User: What chemical problem does this site on PerR, the peroxide-responsive repressor from Chloroflexota, pose for a nanobody?

Reply: It mixes opposite charges with nonpolar surface. The target's arginines 18, 23 and 60 and aspartates 40 and 67 share the site with its L55, A56 and Y59, so a binder must accommodate all three chemistries. Every structure and outcome here is a computed estimate, not a measurement.

User: These are the starting sequences, both numbered sequentially, without an antibody scheme. Residues are the nanobody's unless assigned to the target.

Target: MPSFLEQASDAIRQSGGRMTGQRQIIVNLLESATGQLDVDDLHRLARKQDQHISLATVYRTLNVLEDAGLIQPRYQSPEHEHKYYERVGSGQVYHFTCRVCRKIIPFHSELIQELKHHLSKQLDLEVLNACVCLDGLCPECQKQQAQTDR

Nanobody: QVQLVESGGGLVQAGGSLRLSCAASGRTFSVDLYGWFRQAPGKERESVAAIMWKRGNTHYADSVKGRFTISRDNSKNTVYLQMNSLKPEDTAVYYCAAQEYTDDDYLNRYQYWGQGTQVTVSS

Backbone model:
Amino acid sequence: MPSFLEQASDAIRQSGGRMTGQRQIIVNLLESATGQLDVDDLHRLARKQDQHISLATVYRTLNVLEDAGLIQPRYQSPEHEHKYYERVGSGQVYHFTCRVCRKIIPFHSELIQELKHHLSKQLDLEVLNACVCLDGLCPECQKQQAQTDR
Amino acid sequence: QVQLVESGGGLVQAGGSLRLSCAASGRTFSVDLYGWFRQAPGKERESVAAIMWKRGNTHYADSVKGRFTISRDNSKNTVYLQMNSLKPEDTAVYYCAAQEYTDDDYLNRYQYWGQGTQVTVSS
């Protein structure tokens, strides 16, 4: 199974670009991240290693990786005011959005990893990512709806 | 060979709004990044906002977050800067700029610039 760095290098080359030292810094930061990073955090961290890294280089690298399916955007609020990025297939934090109050509840579930493992064995597949999108009613809004129905 | 023409500047009272436009023409197919910059008298030019053309990724200077919105209209090859809750400190000449795609970190600069449009915010 190719590493994230190898996959990113292939994606950048296939897009017609080069895996520059600055792009490698950005890719390594994404590989080592345990959670979600926004562009400002990624740029700040990258500049600690090379102060010449521009914001444009960060965007261009992220866009190539996203086009290749190696990273995915995440939003933590329904307004989508702040865009975050995470590796496809990394220790994933998922989000539930309440339809009524729009509260966002983060969660992690070992069941999603167990599902990926089970299907990989059962169907002889290499499952790299599972997208889980949940929306509904948070506990507070469920109580309010139940009170109204009564 | 990209030409950028700004419009929409003017005089506005504090708390007011303005929308700047930047019309791009010429060989725009290689441009992947547009930005708004501003320069007040006696100060260095500073970045205000940027937008990646294809995906619409946006970025803002801390001083304008929540007040300014950069956007694009693909059909008109135009970039906008909606400026709300304007302050006297926002008074400057505003420039539209464009950058062609590059993977060369040391040539990663905006190559095309507009003439600028004056924004004056009175107290």
């Amino acid at each position: 199974m190719p590493s994230f760095l190898e996959q990113a290098s292939d994606a950048i080359r296939q897009s017609g670009g080069r895996m520059t030292g600055q792009r490698q810094i950005i890719v390594n930061l994404l590989e080592s991240a345990t959670g979600q990073l926004d562009v400002d955090d990624l740029h700040r961290l990258a500049r600690k290693q090379d102060q010449h890294i521009s914001l444009a280089t960060v965007y261009r690298t992220l866009n190539v990786l996203e086009d290749a399916g190696l990273i995915q955007p995440r939003y933590q609020s329904p307004e989508h005011e702040h865009k975050y990025y995470e590796r496809v297939g990394s220790g994933q934090v998922y989000h539930f959005t309440c339809r009524v109050c729009r509260k966002i509840i983060p969660f992690h579930s070992e069941l999603i990893q167990e599902l990926k493992h089970h299907l990989s064995k059962q169907l002889d597949l290499e499952v790299l990512n599972a997208c889980v999108c949940l929306d509904g009613l948070c506990p507070e809004c469920q109580k309010q709806q139940a009170q109204t129905d009564r | 060979q990209v030409q950028l023409v700004e419009s929409g500047g003017g005089l506005v009272q504090a708390g007011g709004s303005l929308r700047l436009s930047c019309a791009a023409s010429g060989r725009t197919f290689s441009v992947d990044l547009y930005g708004w910059f501003r320069q007040a008298p006696g100060k260095e030019r500073e970045s205000v906002a940027a937008i990646m053309w294809k995906r619409g990724n946006t970025h803002y200077a801390d001083s304008v977050k929540g007040r300014f919105t950069i956007s694009r209209d693909n059909s008109k090859n135009t970039v906008y800067l909606q400026m709300n809750s304007l302050k006297p400190e926002d008074t400057a000449v505003y420039y539209c700029a464009a950058q062609e795609y590059t993977d060369d970190d040391y040539l990663n600069r905006y190559q095309y610039w507009g003439q600028g449009t004056q924004v004056t915010v009175s107290s």

What does N57->K/D105->E do? N57 in CDR2 rests on target Y59 and hydrogen-bonds to target N63, while D105 in CDR3 touches target Q22.

Reply: Computed binding goes down sharply, and no reliable pose emerges. Lysine may fit poorly where the short amide sits, but either substitution could be responsible.

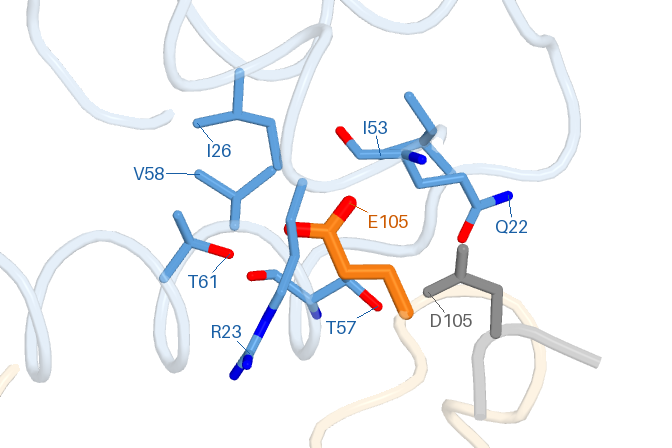
D105->E is overlaid on the starting pose near target Q22, R23 and T57, with the old side chain gray, the new orange and the target blue. Throughout, dashed lines are the polar contacts of just the one model drawn; the text goes by what most predictions agree on, which may be fewer bonds.

User: And D32->E/D105->L? D32 in CDR1 forms a salt bridge with target R60, and D105 touches target Q22.

Reply: Computed binding goes down, leaving the pose uncertain. Glutamate may overshoot the arginine, or leucine may suit its polar surroundings badly.

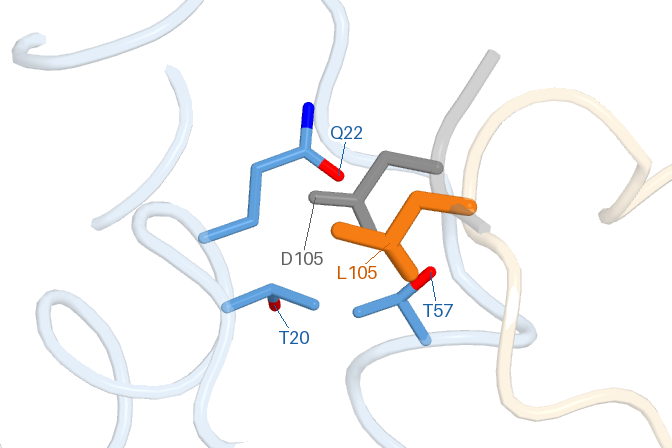
D105->L is overlaid on the starting pose near target T20, Q22 and T57.

User: What about R55->K/D105->E? R55 in CDR2 lies against target N63 and pairs with target E66 and D67; D105 again meets target Q22.

Reply: Computed binding holds about level, so the starting design remains the incumbent. K55 keeps target N63 and D67 but loses target E66, while E105 adds a hydrogen bond to target Q22's backbone. With E105 tolerated here, N57->K looks the likelier cause of the first mutant's drop.

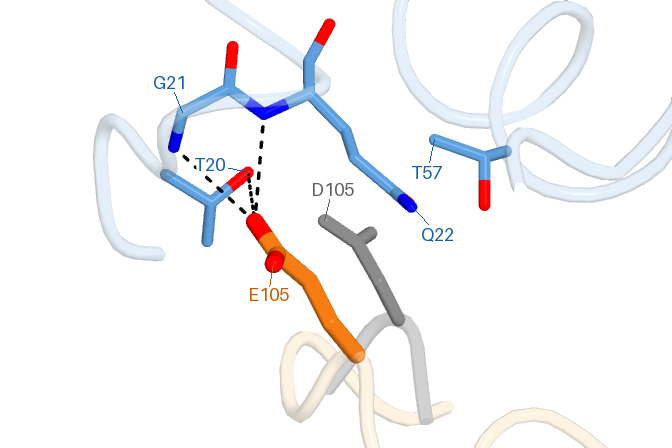
D105->E appears beside target T20, G21 and Q22.

User: How does L33->I/E100->D fare? L33 in CDR1 only grazes target A56 and R60, and E100 in CDR3 bonds to that arginine through its backbone.

Reply: There is a steep fall in computed binding, with no dependable pose. The old contacts explain little, though either substitution might reshape its loop.

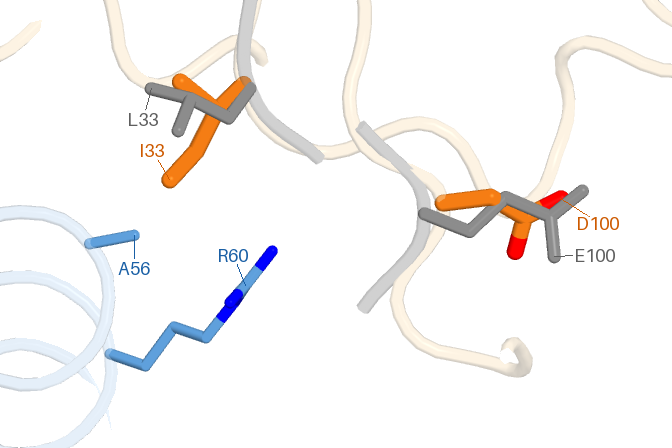
L33->I/E100->D is overlaid on the starting pose near target A56 and R60.

User: Take L33->M/R55->K. The leucine brushes target A56 and R60, and the arginine engages target N63, E66 and D67.

Reply: Computed binding goes up, making this the incumbent. M33 settles against target L55 and A56, K55 pairs with target D67, and D105 gains a hydrogen bond to target T20. Methionine's reach plausibly fills the nonpolar patch better, although neither substitution is tested alone.

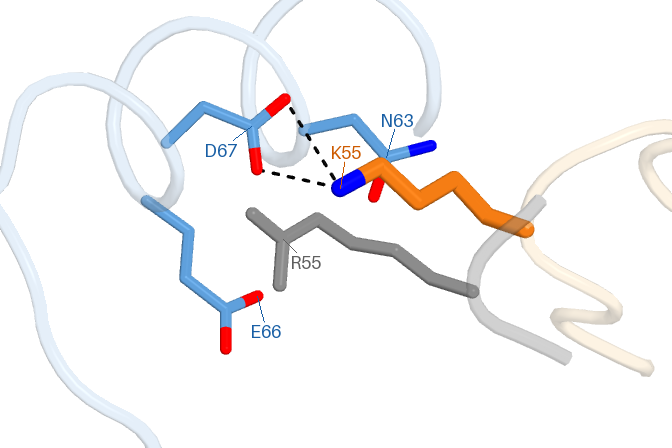
R55->K appears beside target N63, E66 and D67.

User: What follows from T58->D/Q99->E? T58 in CDR2 bonds through its backbone to target Y59, and Q99 in CDR3 hydrogen-bonds to target R60.

Reply: Up goes computed binding, and both substitutions carry forward. D58 keeps the backbone bond. E99 forms a salt bridge with target R60, hydrogen-bonds to target S54 and touches target A56, while three other CDR3 hydrogen bonds disappear. The new charge pair is a likely contributor, but D58 may help too.

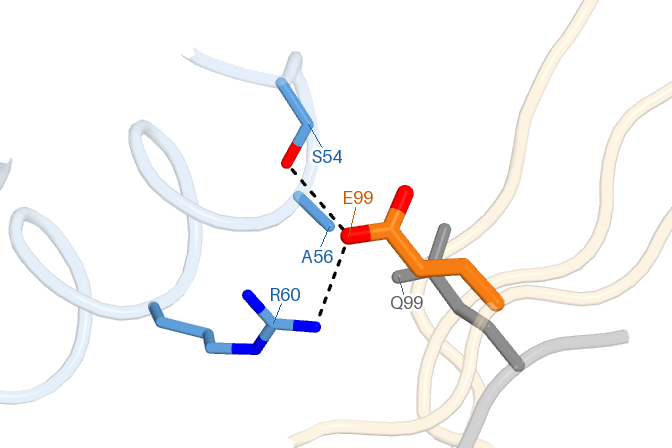
Q99->E appears beside target S54, A56 and R60.

User: Consider M33->L/K55->N. M33 now covers target L55, A56 and Y59, while K55 meets target N63 and D67.

Reply: Computed binding goes far down, and the pose is unresolved. Asparagine cannot form the salt bridge with target D67, and leucine probably gives up packing. Since the starting design docks with L33, suspicion leans toward N55.

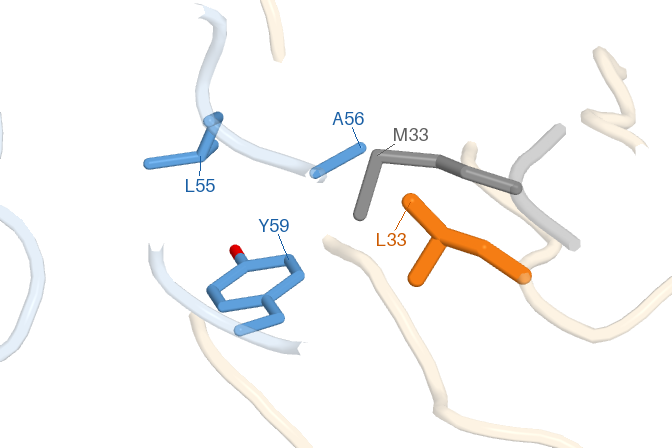
M33->L appears beside target L55, A56 and Y59.

User: And M33->F/Y101->D? M33 sits on that same patch, and Y101 in CDR3 leans on target R60.

Reply: Computed binding barely moves, and the incumbent stays. F33 covers the same three target residues, D101 forms a salt bridge with target R60, and D103 gains one with target R23. The added charge pairs may merely offset the lost tyrosine packing.

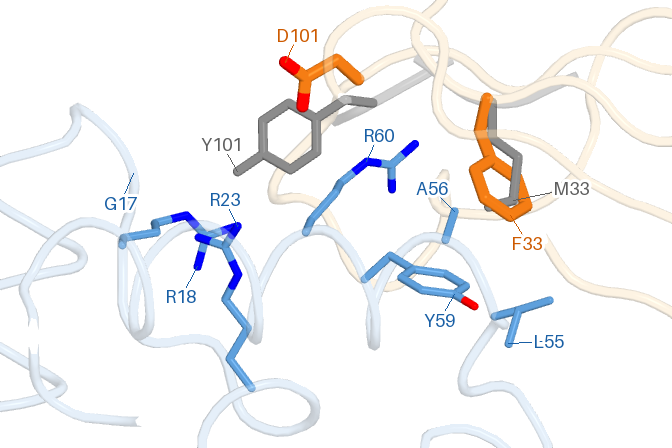
M33->F/Y101->D appears with target R23, L55, A56, Y59 and R60.

User: What happens with D32->Y/K55->N? D32 pairs with target R60, and K55 with target D67.

Reply: This mutant sends computed binding down heavily and has no trustworthy pose. Both substitutions remove a salt-bridging charge, a plausible cause, though their shares cannot be separated.

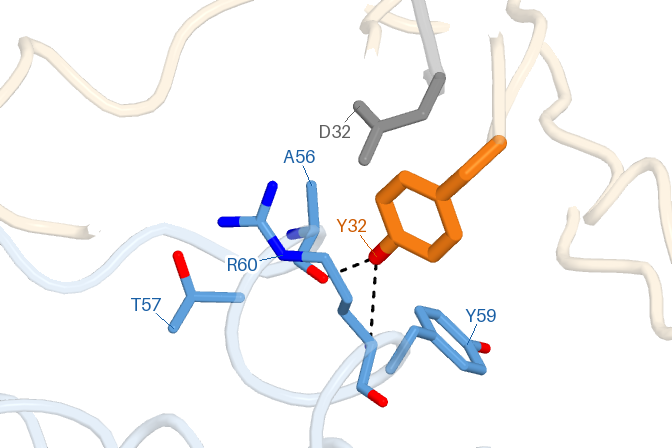
D32->Y appears beside target T57, Y59 and R60.

User: How about D105->R/Y106->K in CDR3? D105 hydrogen-bonds to target T20 and the backbone of target G21 and Q22; Y106 has no consistent contact.

Reply: Computed binding goes down. R105 only skims target Q22, K106 makes a backbone bond to target H52, and E99 loses its salt bridge to target R60. Two new positive charges near an arginine-rich surface may displace the loop.

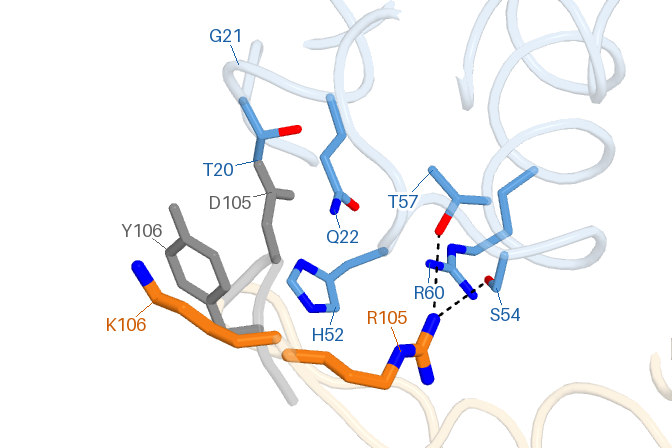
D105->R/Y106->K appears with target T20, Q22, H52 and R60.

User: What does D32->G/H59->R give? D32 pairs with target R60. H59 in CDR2 hydrogen-bonds to target D40 and nestles against target L55 and Y59.

Reply: It gives a large loss in computed binding, with no convincing pose. Glycine removes the acid, and arginine, despite complementing target D40, may not fit the histidine's space.

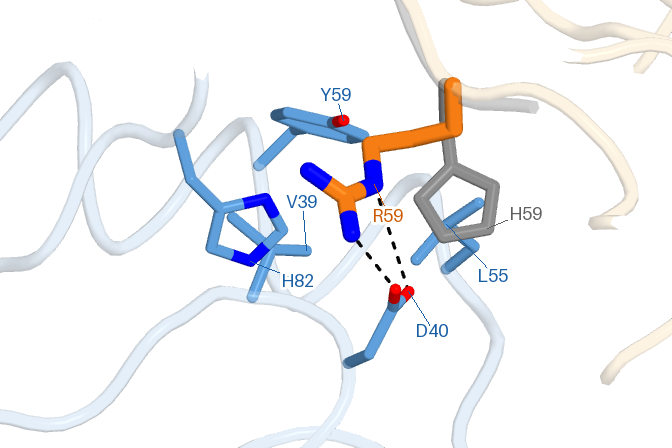
H59->R appears beside target D40, L55 and Y59.

User: And D32->W/M33->T, at the neighbors that meet target R60 and the target's nonpolar patch?

Reply: Computed binding goes down steeply, and no pose is credible. Tryptophan cannot supply the salt bridge, and threonine is probably too short to cover the patch.

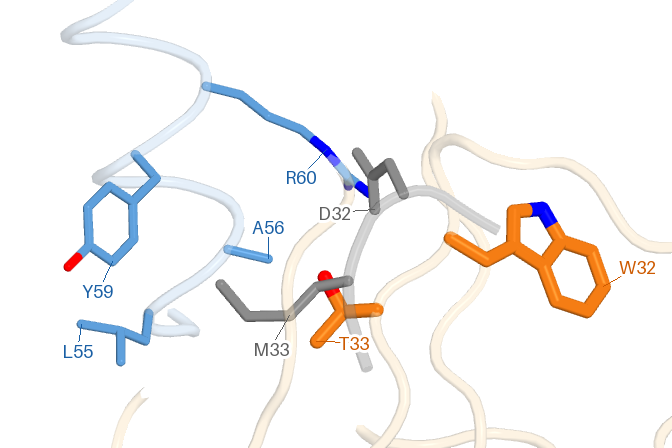
D32->W/M33->T appears with target L55, A56, Y59 and R60.

User: What of F29->S/M33->F in CDR1? F29 has no lasting target contact, while M33 rests on target L55, A56 and Y59.

Reply: This time computed binding goes up, and the mutant becomes the incumbent. S29 remains off the interface and F33 keeps methionine's partners. Elsewhere, Y106 now hydrogen-bonds to target D50 and lies against target H52. The local contacts do not explain the gain, and F33 brings none alongside D101, so S29 may matter indirectly.

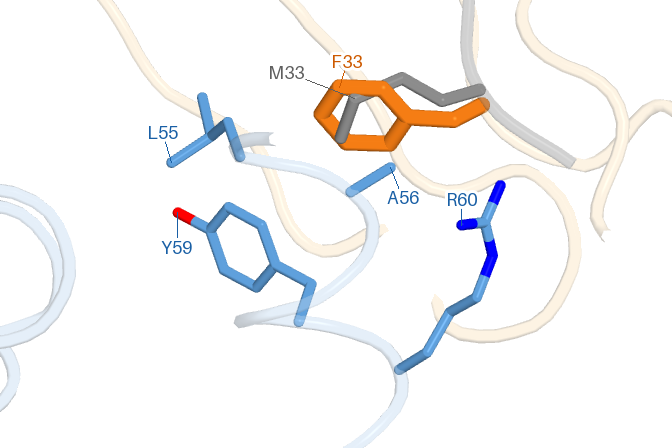
M33->F appears beside target L55, A56 and Y59.

User: How does D58->W/E99->M compare? D58 has its backbone bond to target Y59, and E99 engages target S54 and R60.

Reply: It takes computed binding down. W58 preserves the backbone bond, whereas M99 only touches target A56. Losing glutamate's salt bridge and hydrogen bond is the likely cost, though tryptophan could contribute.

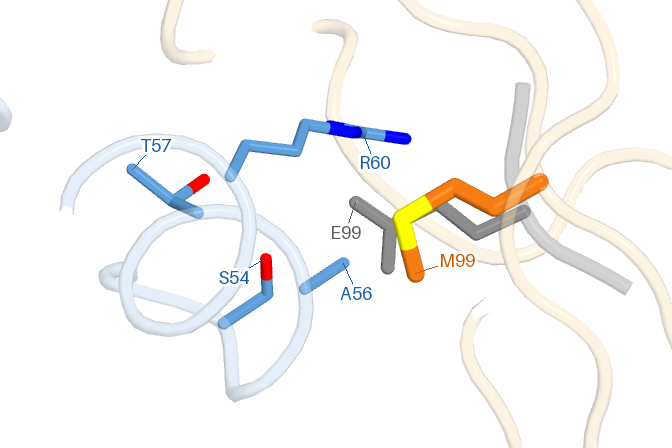
E99->M appears beside target S54, A56 and R60.

User: And H59->K/D105->Q? H59 contacts target D40, L55 and Y59, and D105 bonds to target T20 and Q22.

Reply: Computed binding goes down. K59 forms a salt bridge with target D40 but loses target Y59. Q105 keeps aspartate's contacts and adds a bond to target G21's backbone. The missing ring packing or the missing negative charge may outweigh these gains.

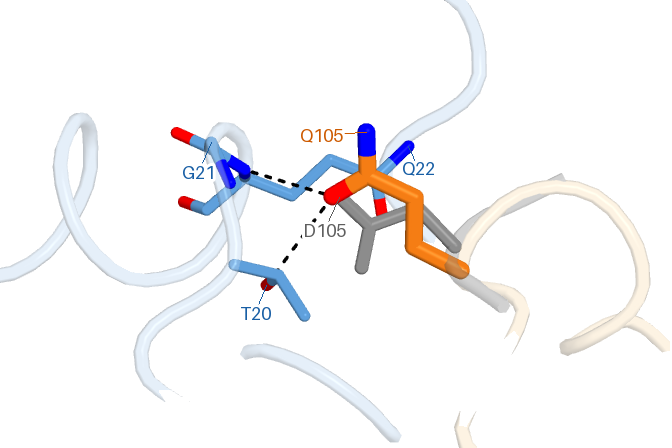
D105->Q appears beside target T20, G21 and Q22.

User: Which design comes out best?

Reply: The incumbent, carrying F29->S/L33->F/R55->K/T58->D/Q99->E. Its computed binding is far above the starting design's, with moderate confidence in the interface.

Final nanobody: QVQLVESGGGLVQAGGSLRLSCAASGRTSSVDFYGWFRQAPGKERESVAAIMWKKGNDHYADSVKGRFTISRDNSKNTVYLQMNSLKPEDTAVYYCAAEEYTDDDYLNRYQYWGQGTQVTVSS

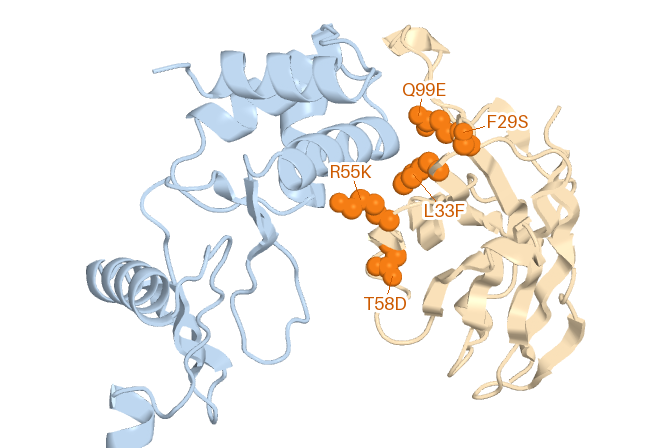
The final complex shows the target in pale blue and the nanobody in pale orange, with substituted side chains as orange spheres.

User: What does this target want from a binder?

Reply: The predictions favor acids around target R60, supplied by D32 and E99, and a large hydrophobic side chain at 33, phenylalanine or methionine, over target L55, A56 and Y59. In CDR2, they favor lysine or arginine at 55 facing target D67, N57 bonding to target N63, and histidine at 59 spanning target D40 and Y59. In CDR3, they favor an acid at 105 beside target T20 and Q22, with Y106 reaching target D50 and H52.

They weigh against replacing D32, neutralizing 55 or 99, placing isoleucine or threonine at 33, and adding positive charge at 57, 59, 105 or 106. Because substitutions come in pairs, each preference is an inference, and an extra salt bridge does not guarantee better computed binding.